Scientist: The target is an F5/8 type C domain-containing protein from Planctomycetota.

Target sequence: MAWRERLLIGRPVDYNAAGMKGLWAWFLGCAIPLAGCGPVPLYAPSAGGYLGPSITPRRRWVLSGTLAGPALAVDGDLVTAARAARDQLDAHLIIDLKEPCVFQSVIIDHGAAAGGHCRLVALDTSVDGTRWRRRYAAAGTRRVTVLCLPEVVLARYVRLRCVVPGPGRWTIAEVYLQ

Starting antibody Fv: VH: QVQLKQSDAELVKPGASVKISCKASGYDFTDYYLHWVKQKPEQGLDWIGYINPEDDQTKYNEKFKDKVTLTADKSSSTASMHLNSLTSEDSAVYFCKRSTRKPDYWGQGTTLTVSS VL: DILMTQSHKFMSTSVGDRVSITCKASQDLYGFVAWYQQKPGRSPKVLIYSGSKRHTGVPDRFTGSGSGTDFTLTISNVQSEDLTDYFCQQLLTSRLTFGVGTKLELK

Modelled complex:
């Protein structure tokens, strides 16, 4: 269990509290936090007022990584999914947004598959596809995993990694940025 | 109950090609990656590459990518490694293995001898 | 690429002794390491996974310890059948890397 404690930003966290703020809402029988993970924040640098780059449409994204069928994570069909092998050593999905985008949350819908979440998921980002920065790690939750980042992030490349496998095959039916 | 059974030892001449097979049983073949590893006598283990039987995605160690081709046949639950342009440096024991973060399984090994 | 270093290729011991075999990784493995035993002409047999978890059927005299980049396999009360090869493997990435192995020999 030592790796779990070291990955969660320097301390163990209750997955129900990690990256979550404010109100809860029920969605498809799951409690999903709504506050603190709203729409992608419009970034306004200083008093000058500046809007960050908009998130590109998902149809432009190029998905890669070690999951089977990576593009199925953005095809708009919750019946299809990108999937890891069971207990896969290096399970990750890479999203090339095609342009630098500003966002503050990642939403992973695991679809109907039982145990499609991982126990610990990490978010890395890159502007060039070769140099990566770990931005966040949190417990995954069944049906929908929401990564609420503490700050707005600018990146072209997003990498989701299943650090601790869940009870089944890690499954990403749809992924969204906000 | 999980078993990876590899094809028999091979004795081949330099310049030839060989196919080493690994038949899986006791689990769902498409649920796990299959890796291949080379071991020369008195030497360490060299990772060759993997295949995902679900979609045939492969990844190779750069050292082997021009030497080796990995395939999988879902209908027979059999992975295969094709080695080309054999030299004496290819003489080794080759293992298939299932690799996860949990206890895993190795084939019994296939000895390849390349000799004139 | 994660380099796995076993500093001793050979170690001499006697039956009944306690011996420790070390493995150092080039980066934090977060506990994702396995230890294997391999007898001549045989495939490797997993002893320890996740740094310290003993695989089913492995005798209690085999223990795994360590964290971060430094890992140890300890064999207490060495038996004659333990005089063989031991190596580590990182379990963090799909590009598998192994220690070169440590052979236990009779003193």
């Amino acid at each position: 269990m030592a790796w779990r404690e070291r990955l969660l930003i320097g301390r163990p966290v209750d997955y129900n509290a990690a990256g979550m703020k404010g109100l809860w809402a029920w969605f498809l029988g799951c409690a999903i936090p709504l506050a603190g993970c709203g729409p992608v924040p419009l970034y306004a640098p200083s008093a000058g007022g500046y809007l960050g780059p908009s998130i590109t449409p998902r149809r432009r994204w190029v998905l890669s990584g070690t999951l089977a069928g990576p593009a199925l994570a953005v095809d708009g069909d919750l019946v299809t999914a990108a999937r890891a092998a069971r207990d896969q050593l290096d399970a990750h999905l890479i999203i090339d947004l095609k342009e630098p985008c500003v966002f503050q949350s990642v939403i992973i819908d695991h679809g109907a598959a039982a145990g499609g979440h991982c126990r610990l998921v990490a978010l890395d980002t890159s502007v060039d596809g070769t140099r990566w920065r770990r931005r966040y790690a949190a417990a995954g939750t069944r049906r929908v995993t929401v990564l609420c980042l503490p700050e707005v992030v600018l990146a072209r490349y997003v990498r989701l990694r299943c650090v601790v496998p869940g009870p089944g095959r890690w499954t990403i039916a749809e992924v969204y940025l906000q | 109950q999980v078993q990876l059974k590899q094809s028999d030892a091979e004795l081949v001449k330099p310049g030839a090609s060989v196919k080493i097979s690994c038949k899986a049983s006791g689990y769902d073949f498409t649920d796990y990656y299959l890796h291949w590893v080379k071991q020369k006598p008195e030497q360490g283990l060299d990772w060759i590459g993997y295949i995902n039987p679900e979609d045939d995605q492969t990844k190779y160690n750069e050292k082997f990518k021009d030497k080796v081709t990995l395939t999988a046949d879902k209908s027979s639950s059999t992975a295969s490694m094709h080695l080309n342009s054999l030299t004496s440096e290819d003489s080794a024991v080759y293992f298939c293995k299932r690799s996860t973060r949990k206890p895993d399984y190795w084939g019994q090994g296939t000895t390849l001898t390349v000799s004139s | 690429d994660i380099l796995m270093t076993q500093s001793h290729k050979f170690m001499s011991t006697s039956v009944g002794d306690r011996v420790s075999i070390t493995c150092k990784a080039s980066q934090d493995l977060y506990g994702f390491v396995a230890w294997y035993q391999q007898k001549p002409g045989r495939s490797p047999k997993v002893l320890i996974y996740s740094g310290s978890k003993r695989h089913t059927g492995v005798p209690d005299r085999f223990t795994g310890s360590g964290s971060g980049t430094d890992f140890t396999l300890t064999i207490s009360n060495v038996q004659s059948e333990d005089l063989t090869d031991y190596f580590c493997q990182q379990l963090l990435t799909s590009r598998l890397t192994f220690g070169v192995g440590t052979k236990l020999e009779l003193k």

Colleague: All the structures and binding outcomes here come from computational prediction, not from measurement.

Scientist: Numbering each chain sequentially, the first variant is VH K102D. The lysine in CDR-H3 lies against target D87 and forms a salt bridge with it. What happens?

Colleague: Predicted binding is greatly reduced, and the model finds no reliable placement for the antibody. Reversing the charge probably turns attraction to D87 into repulsion. The starting design remains the running best.

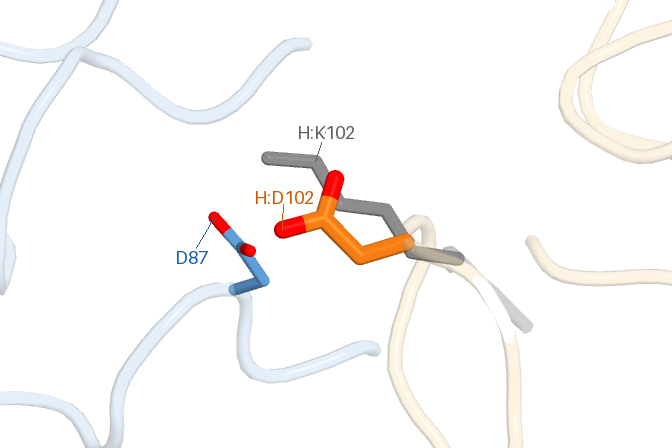
VH K102D beside target D87, with the old side chain in gray, the new one in orange and target residues in blue. Throughout, dashed lines are the polar contacts of just the one model drawn; some don't hold up in repeat predictions, and the text doesn't count them.

Scientist: What about VL T93Y/S94G, in CDR-L3? T93 grazes target L89 and D90, while S94 rests on D90 and hydrogen-bonds to it.

Colleague: The pair reduces predicted binding and leaves the pose uncertain, so it is dropped. Glycine cannot replace the serine's hydroxyl, and tyrosine may crowd the loop, but their effects cannot be separated.

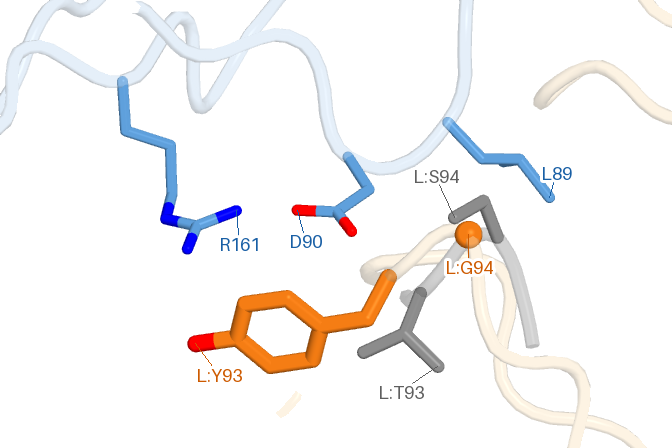
VL T93Y/S94G with target L89, D90 and R161.

Scientist: VH Y33L changes a CDR-H1 tyrosine that sits against target A85 and Q88, with hydrogen bonds to Q88 and the T66 backbone.

Colleague: Predicted binding is improved, making this the running best. Leucine keeps the packing on A85 and Q88 without the hydrogen bonds. Elsewhere, VH D31 stops packing on target R86, and VH R101 loses its bond to the target's L89 backbone. Those losses don't explain a gain, though a smaller nonpolar side chain may simply fit better.

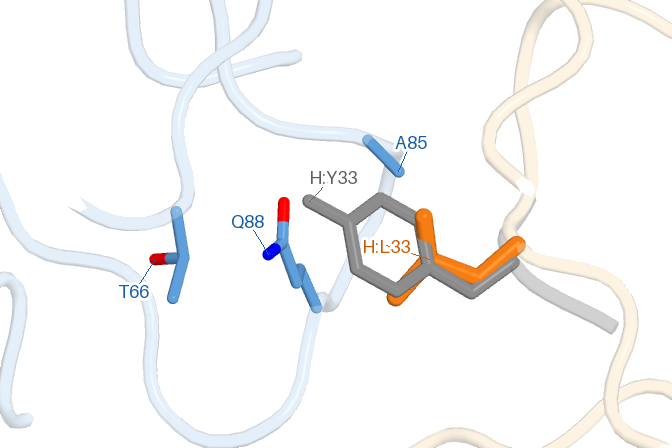
VH Y33L with target T66, A85 and Q88.

Scientist: On that background, how does VH N52Y with VL S94D fare? N52, in CDR-H2, only brushes target A68, and S94 now leans on target L89.

Colleague: Together they improve predicted binding, and both join the running best. Y52 lies across target A68, A84 and A85, hydrogen-bonding to R169 and the backbone of R83, A84 and A85. D94 packs on target L89 and D90 and hydrogen-bonds to their backbone. VH E54 and Q57 also settle onto target A68 and T66, respectively. This variant alone cannot tell us which substitution matters.

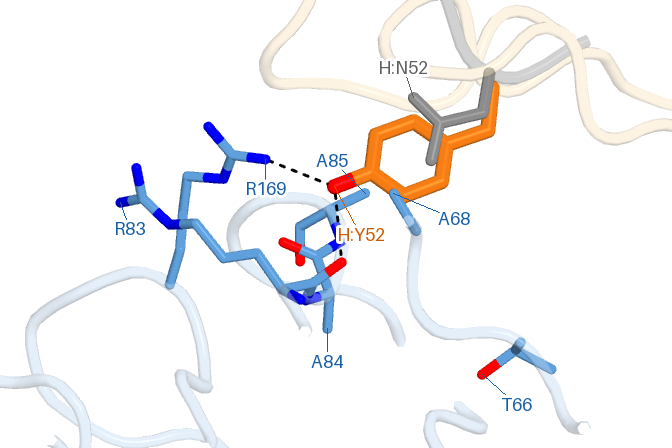
VH N52Y with target T66, A68, R83, A84, A85 and R169.

Scientist: VH Y50G removes a CDR-H2 ring that makes only light contact with target T66 and Q88.

Colleague: Predicted binding is reduced, so tyrosine stays. Glycine has no lasting contact with the target, and VH Q57 no longer packs on target T66. The ring may support its neighbours, or glycine may make the region too flexible.

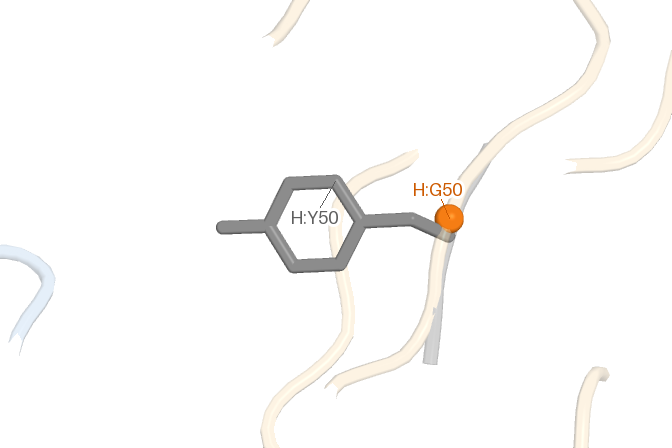
VH Y50G, with the old binder laid onto the new pose and no target residue near enough to draw.

Scientist: And VH Y50R, replacing that same tyrosine at the edge of target T66 and Q88?

Colleague: That leaves predicted binding essentially unchanged, and the running best keeps Y50. Arginine just reaches target T66, while VH D31 regains its packing on target R86. Taken with glycine, this suggests that the position needs some bulk, though not necessarily a ring.

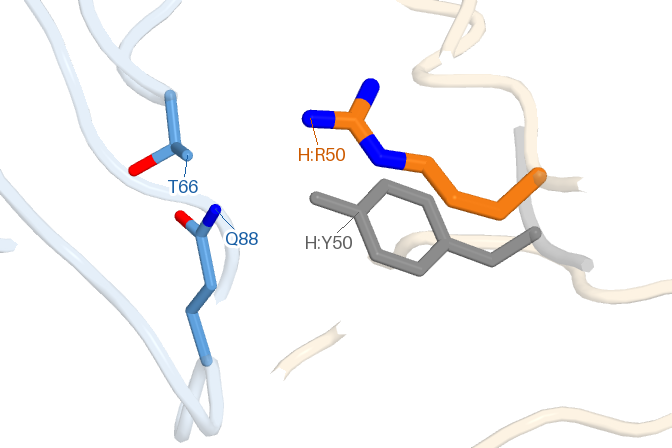
VH Y50R with target T66 and Q88.

Scientist: Consider VH Q57N with VL L91I. Q57, in CDR-H2, packs on target T66 and hydrogen-bonds to the L67 backbone. L91, in CDR-L3, skims target L89.

Colleague: Here predicted binding is reduced, and neither is kept. N57 only grazes target G65, I91 still skims L89, and VH D31 picks up packing on target R86. The shorter reach of asparagine is a plausible cause, but the pairing leaves that open.

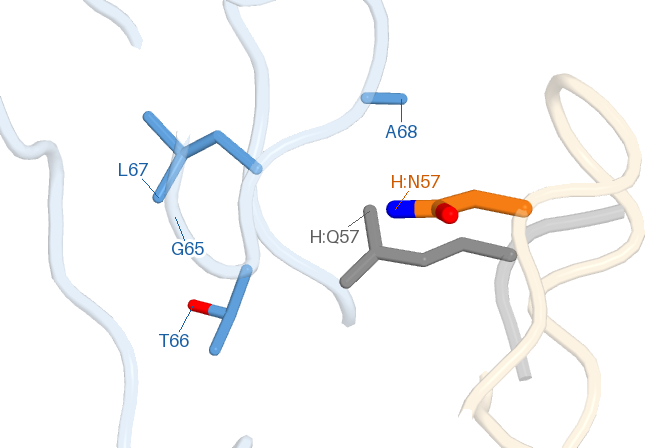
VH Q57N with target G65, T66, L67 and A68.

Scientist: What does VL D94N do? The aspartate packs on target L89 and D90 and bonds to the backbone of both.

Colleague: It reduces predicted binding, so D94 stays. Asparagine holds on to D90 but loses L89, and new contacts from VH R101 and K102 to target D87 do not compensate. A carboxylate may be better at accepting hydrogen bonds from this stretch of backbone.

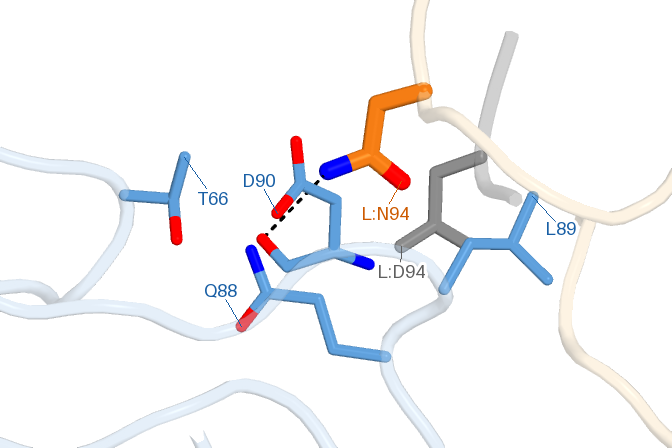
VL D94N with target T66, Q88, L89 and D90.

Scientist: VH Y52N restores the original residue. The tyrosine covers target A68, A84 and A85 and bonds to R169 and the backbone from R83 to A85.

Colleague: Predicted binding is about the same, and Y52 remains in the running best. Asparagine merely brushes A68, VH Q57 loses its packing on target T66, and VL D94 loses its backbone hydrogen bonds. The contacts don't explain why so much can go at no apparent cost. The result does suggest that VL S94D supplies most of the earlier pair's gain.

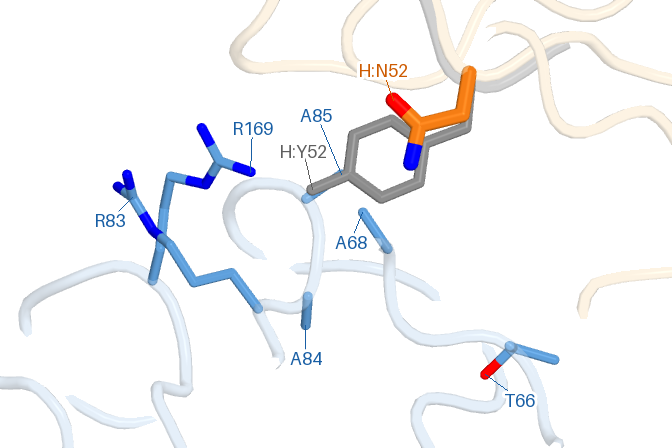
VH Y52N with target T66, A68, R83, A84, A85 and R169.

Scientist: How about VH T30E/Y52I/T100Q? T30, in CDR-H1, is in slight contact with target R169, Y52 has the network we just described, and T100, in CDR-H3, rests on target D87.

Colleague: The combination reduces predicted binding and is set aside. E30 finds no stable partner, I52 lightly touches target T66, A68 and Q88, and Q100 still rests on D87. VH D31 gains packing on target R86. Since asparagine is tolerated at 52, losing the tyrosine's contacts is unlikely to be the whole explanation, and no single substitution can be blamed.

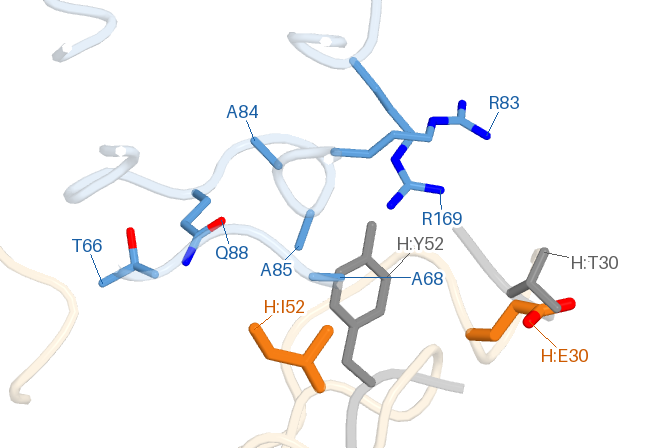
VH Y52I and T30E with target T66, A68, R83, A84, A85, Q88 and R169.

Scientist: VH L33D puts an acid where leucine packs on target A85 and Q88.

Colleague: Predicted binding is sharply reduced, with no dependable pose, so leucine stays. Both tyrosine and leucine offer a nonpolar surface here, whereas aspartate would probably bury a charge without a partner.

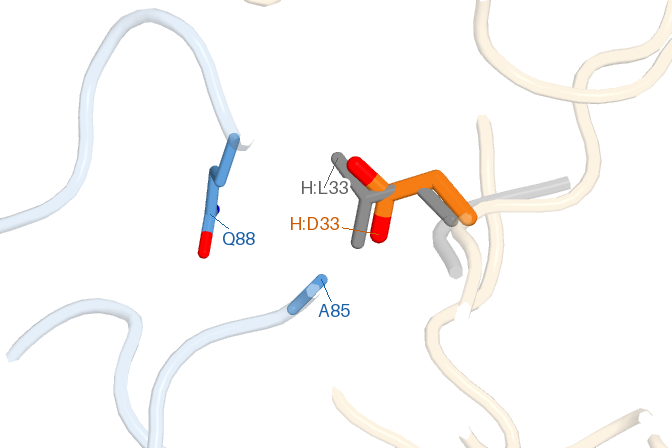
VH L33D, laid onto the earlier design's pose, with target A85 and Q88.

Scientist: Then there is VH L33M/E54Y/D55Y. L33 sits on target A85 and Q88. Both CDR-H2 acids lie against target A68, and E54 forms a salt bridge with target R169.

Colleague: This brings a large reduction in predicted binding, and the running best stands. The antibody cannot be placed with confidence. Losing the salt bridge and adding bulky rings could both hurt, but a contribution from methionine cannot be excluded.

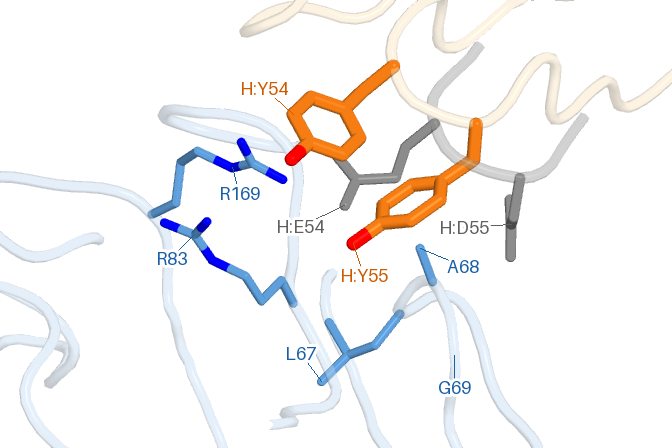
VH D55Y and E54Y with target L67, A68, G69, R83 and R169.

Scientist: What about VL D94R? The aspartate there is packed on target L89 and D90 and bonded to their backbone.

Colleague: Predicted binding is strongly reduced and no convincing pose emerges, so D94 is retained. Arginine might seem a natural partner for the acidic D90, but it is long and its side chain donates hydrogen bonds. As with asparagine, the result fits a site that prefers a compact acceptor for its backbone.

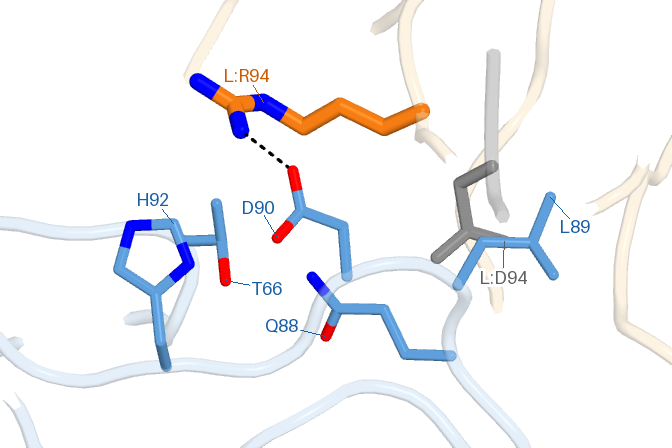
VL D94R with target T66, Q88, L89, D90 and H92.

Scientist: Take VH L33P/R101S with VL L92N. L33 contacts target A85 and Q88, R101 in CDR-H3 packs on target L89, and L92 in CDR-L3 grazes that same leucine.

Colleague: The set greatly reduces predicted binding, leaves the pose unresolved and is discarded. Proline could distort CDR-H1, while serine and asparagine offer less surface to cover L89. Any of these might contribute.

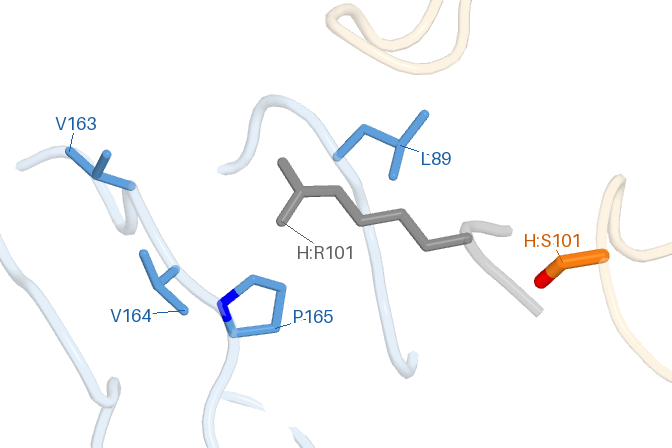
VH R101S, laid onto the earlier design's pose, with target L89, V163, V164 and P165.

Scientist: What happens with VH T100S and VL L91I/L92K? T100 rests on target D87, and both VL leucines sit at the fringe of target L89.

Colleague: Predicted binding is improved, and the whole set enters the running best. S100 packs on L89 instead of D87, while I91 and K92 remain peripheral. VH D31 gains packing on target R86, and VL D94 on target Q88. The loops may seat more closely, though no individual substitution can take the credit.

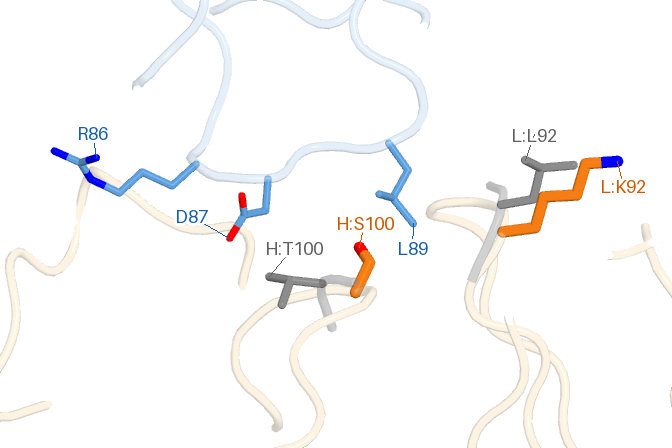
VH T100S and VL L92K with target R86, D87 and L89.

Scientist: And VH Q57N alone on this background? The glutamine now hydrogen-bonds to the backbone of target G65 and L67 and packs on T66.

Colleague: Predicted binding is reduced by a wide margin, so Q57 stays. Asparagine makes only glancing contact with G65 and T66. Being a methylene shorter, it probably cannot bring its amide to the backbone, which may also account for the earlier loss when it is paired with VL L91I.

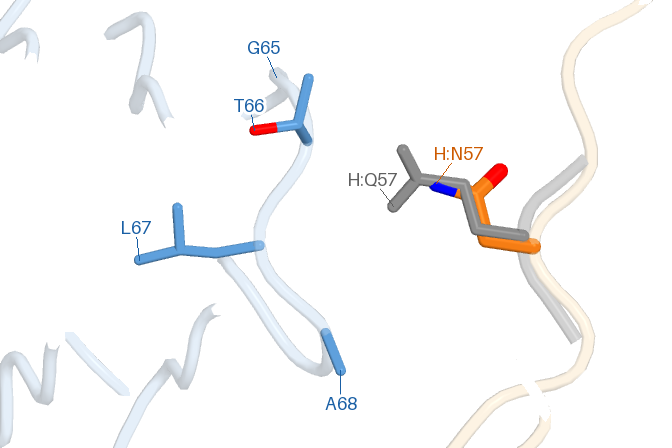
VH Q57N with target G65, T66, L67 and A68.

Scientist: Which design is best overall?

Colleague: The one carrying VH Y33L/N52Y/T100S and VL L91I/L92K/S94D. Its predicted binding is greatly improved over the start, and its interface is modelled with confidence.

Final sequence: VH: QVQLKQSDAELVKPGASVKISCKASGYDFTDYLLHWVKQKPEQGLDWIGYIYPEDDQTKYNEKFKDKVTLTADKSSSTASMHLNSLTSEDSAVYFCKRSSRKPDYWGQGTTLTVSS VL: DILMTQSHKFMSTSVGDRVSITCKASQDLYGFVAWYQQKPGRSPKVLIYSGSKRHTGVPDRFTGSGSGTDFTLTISNVQSEDLTDYFCQQIKTDRLTFGVGTKLELK

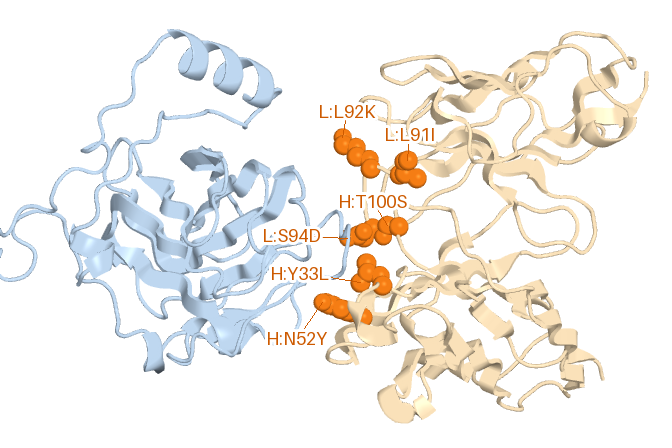
The whole final complex, with the target in pale blue, the binder in pale orange and side chains that differ from the start as orange spheres.

Scientist: So what does this target want from a binder?

Colleague: It mostly presents loops, around G65 to G69 and R83 to D90, along with R169. The predictions favor leucine at VH 33 against A85 and Q88, glutamine at VH 57 to reach the G65 and L67 backbone, and aspartate at VL 94 for the L89 and D90 backbone, despite the like charge nearby. They also favor some bulk at VH 50. VH Y52 makes extensive contacts, yet asparagine does about as well.

In the final model, VH D31 pairs with target R86 and R169, VH E54 pairs with R169, and VH S100 and R101 cover target L89, although none of these is tested alone. The predictions argue against aspartate at VH 33 or 102, glycine at VH 50, asparagine at VH 57, and asparagine or, especially, arginine at VL 94.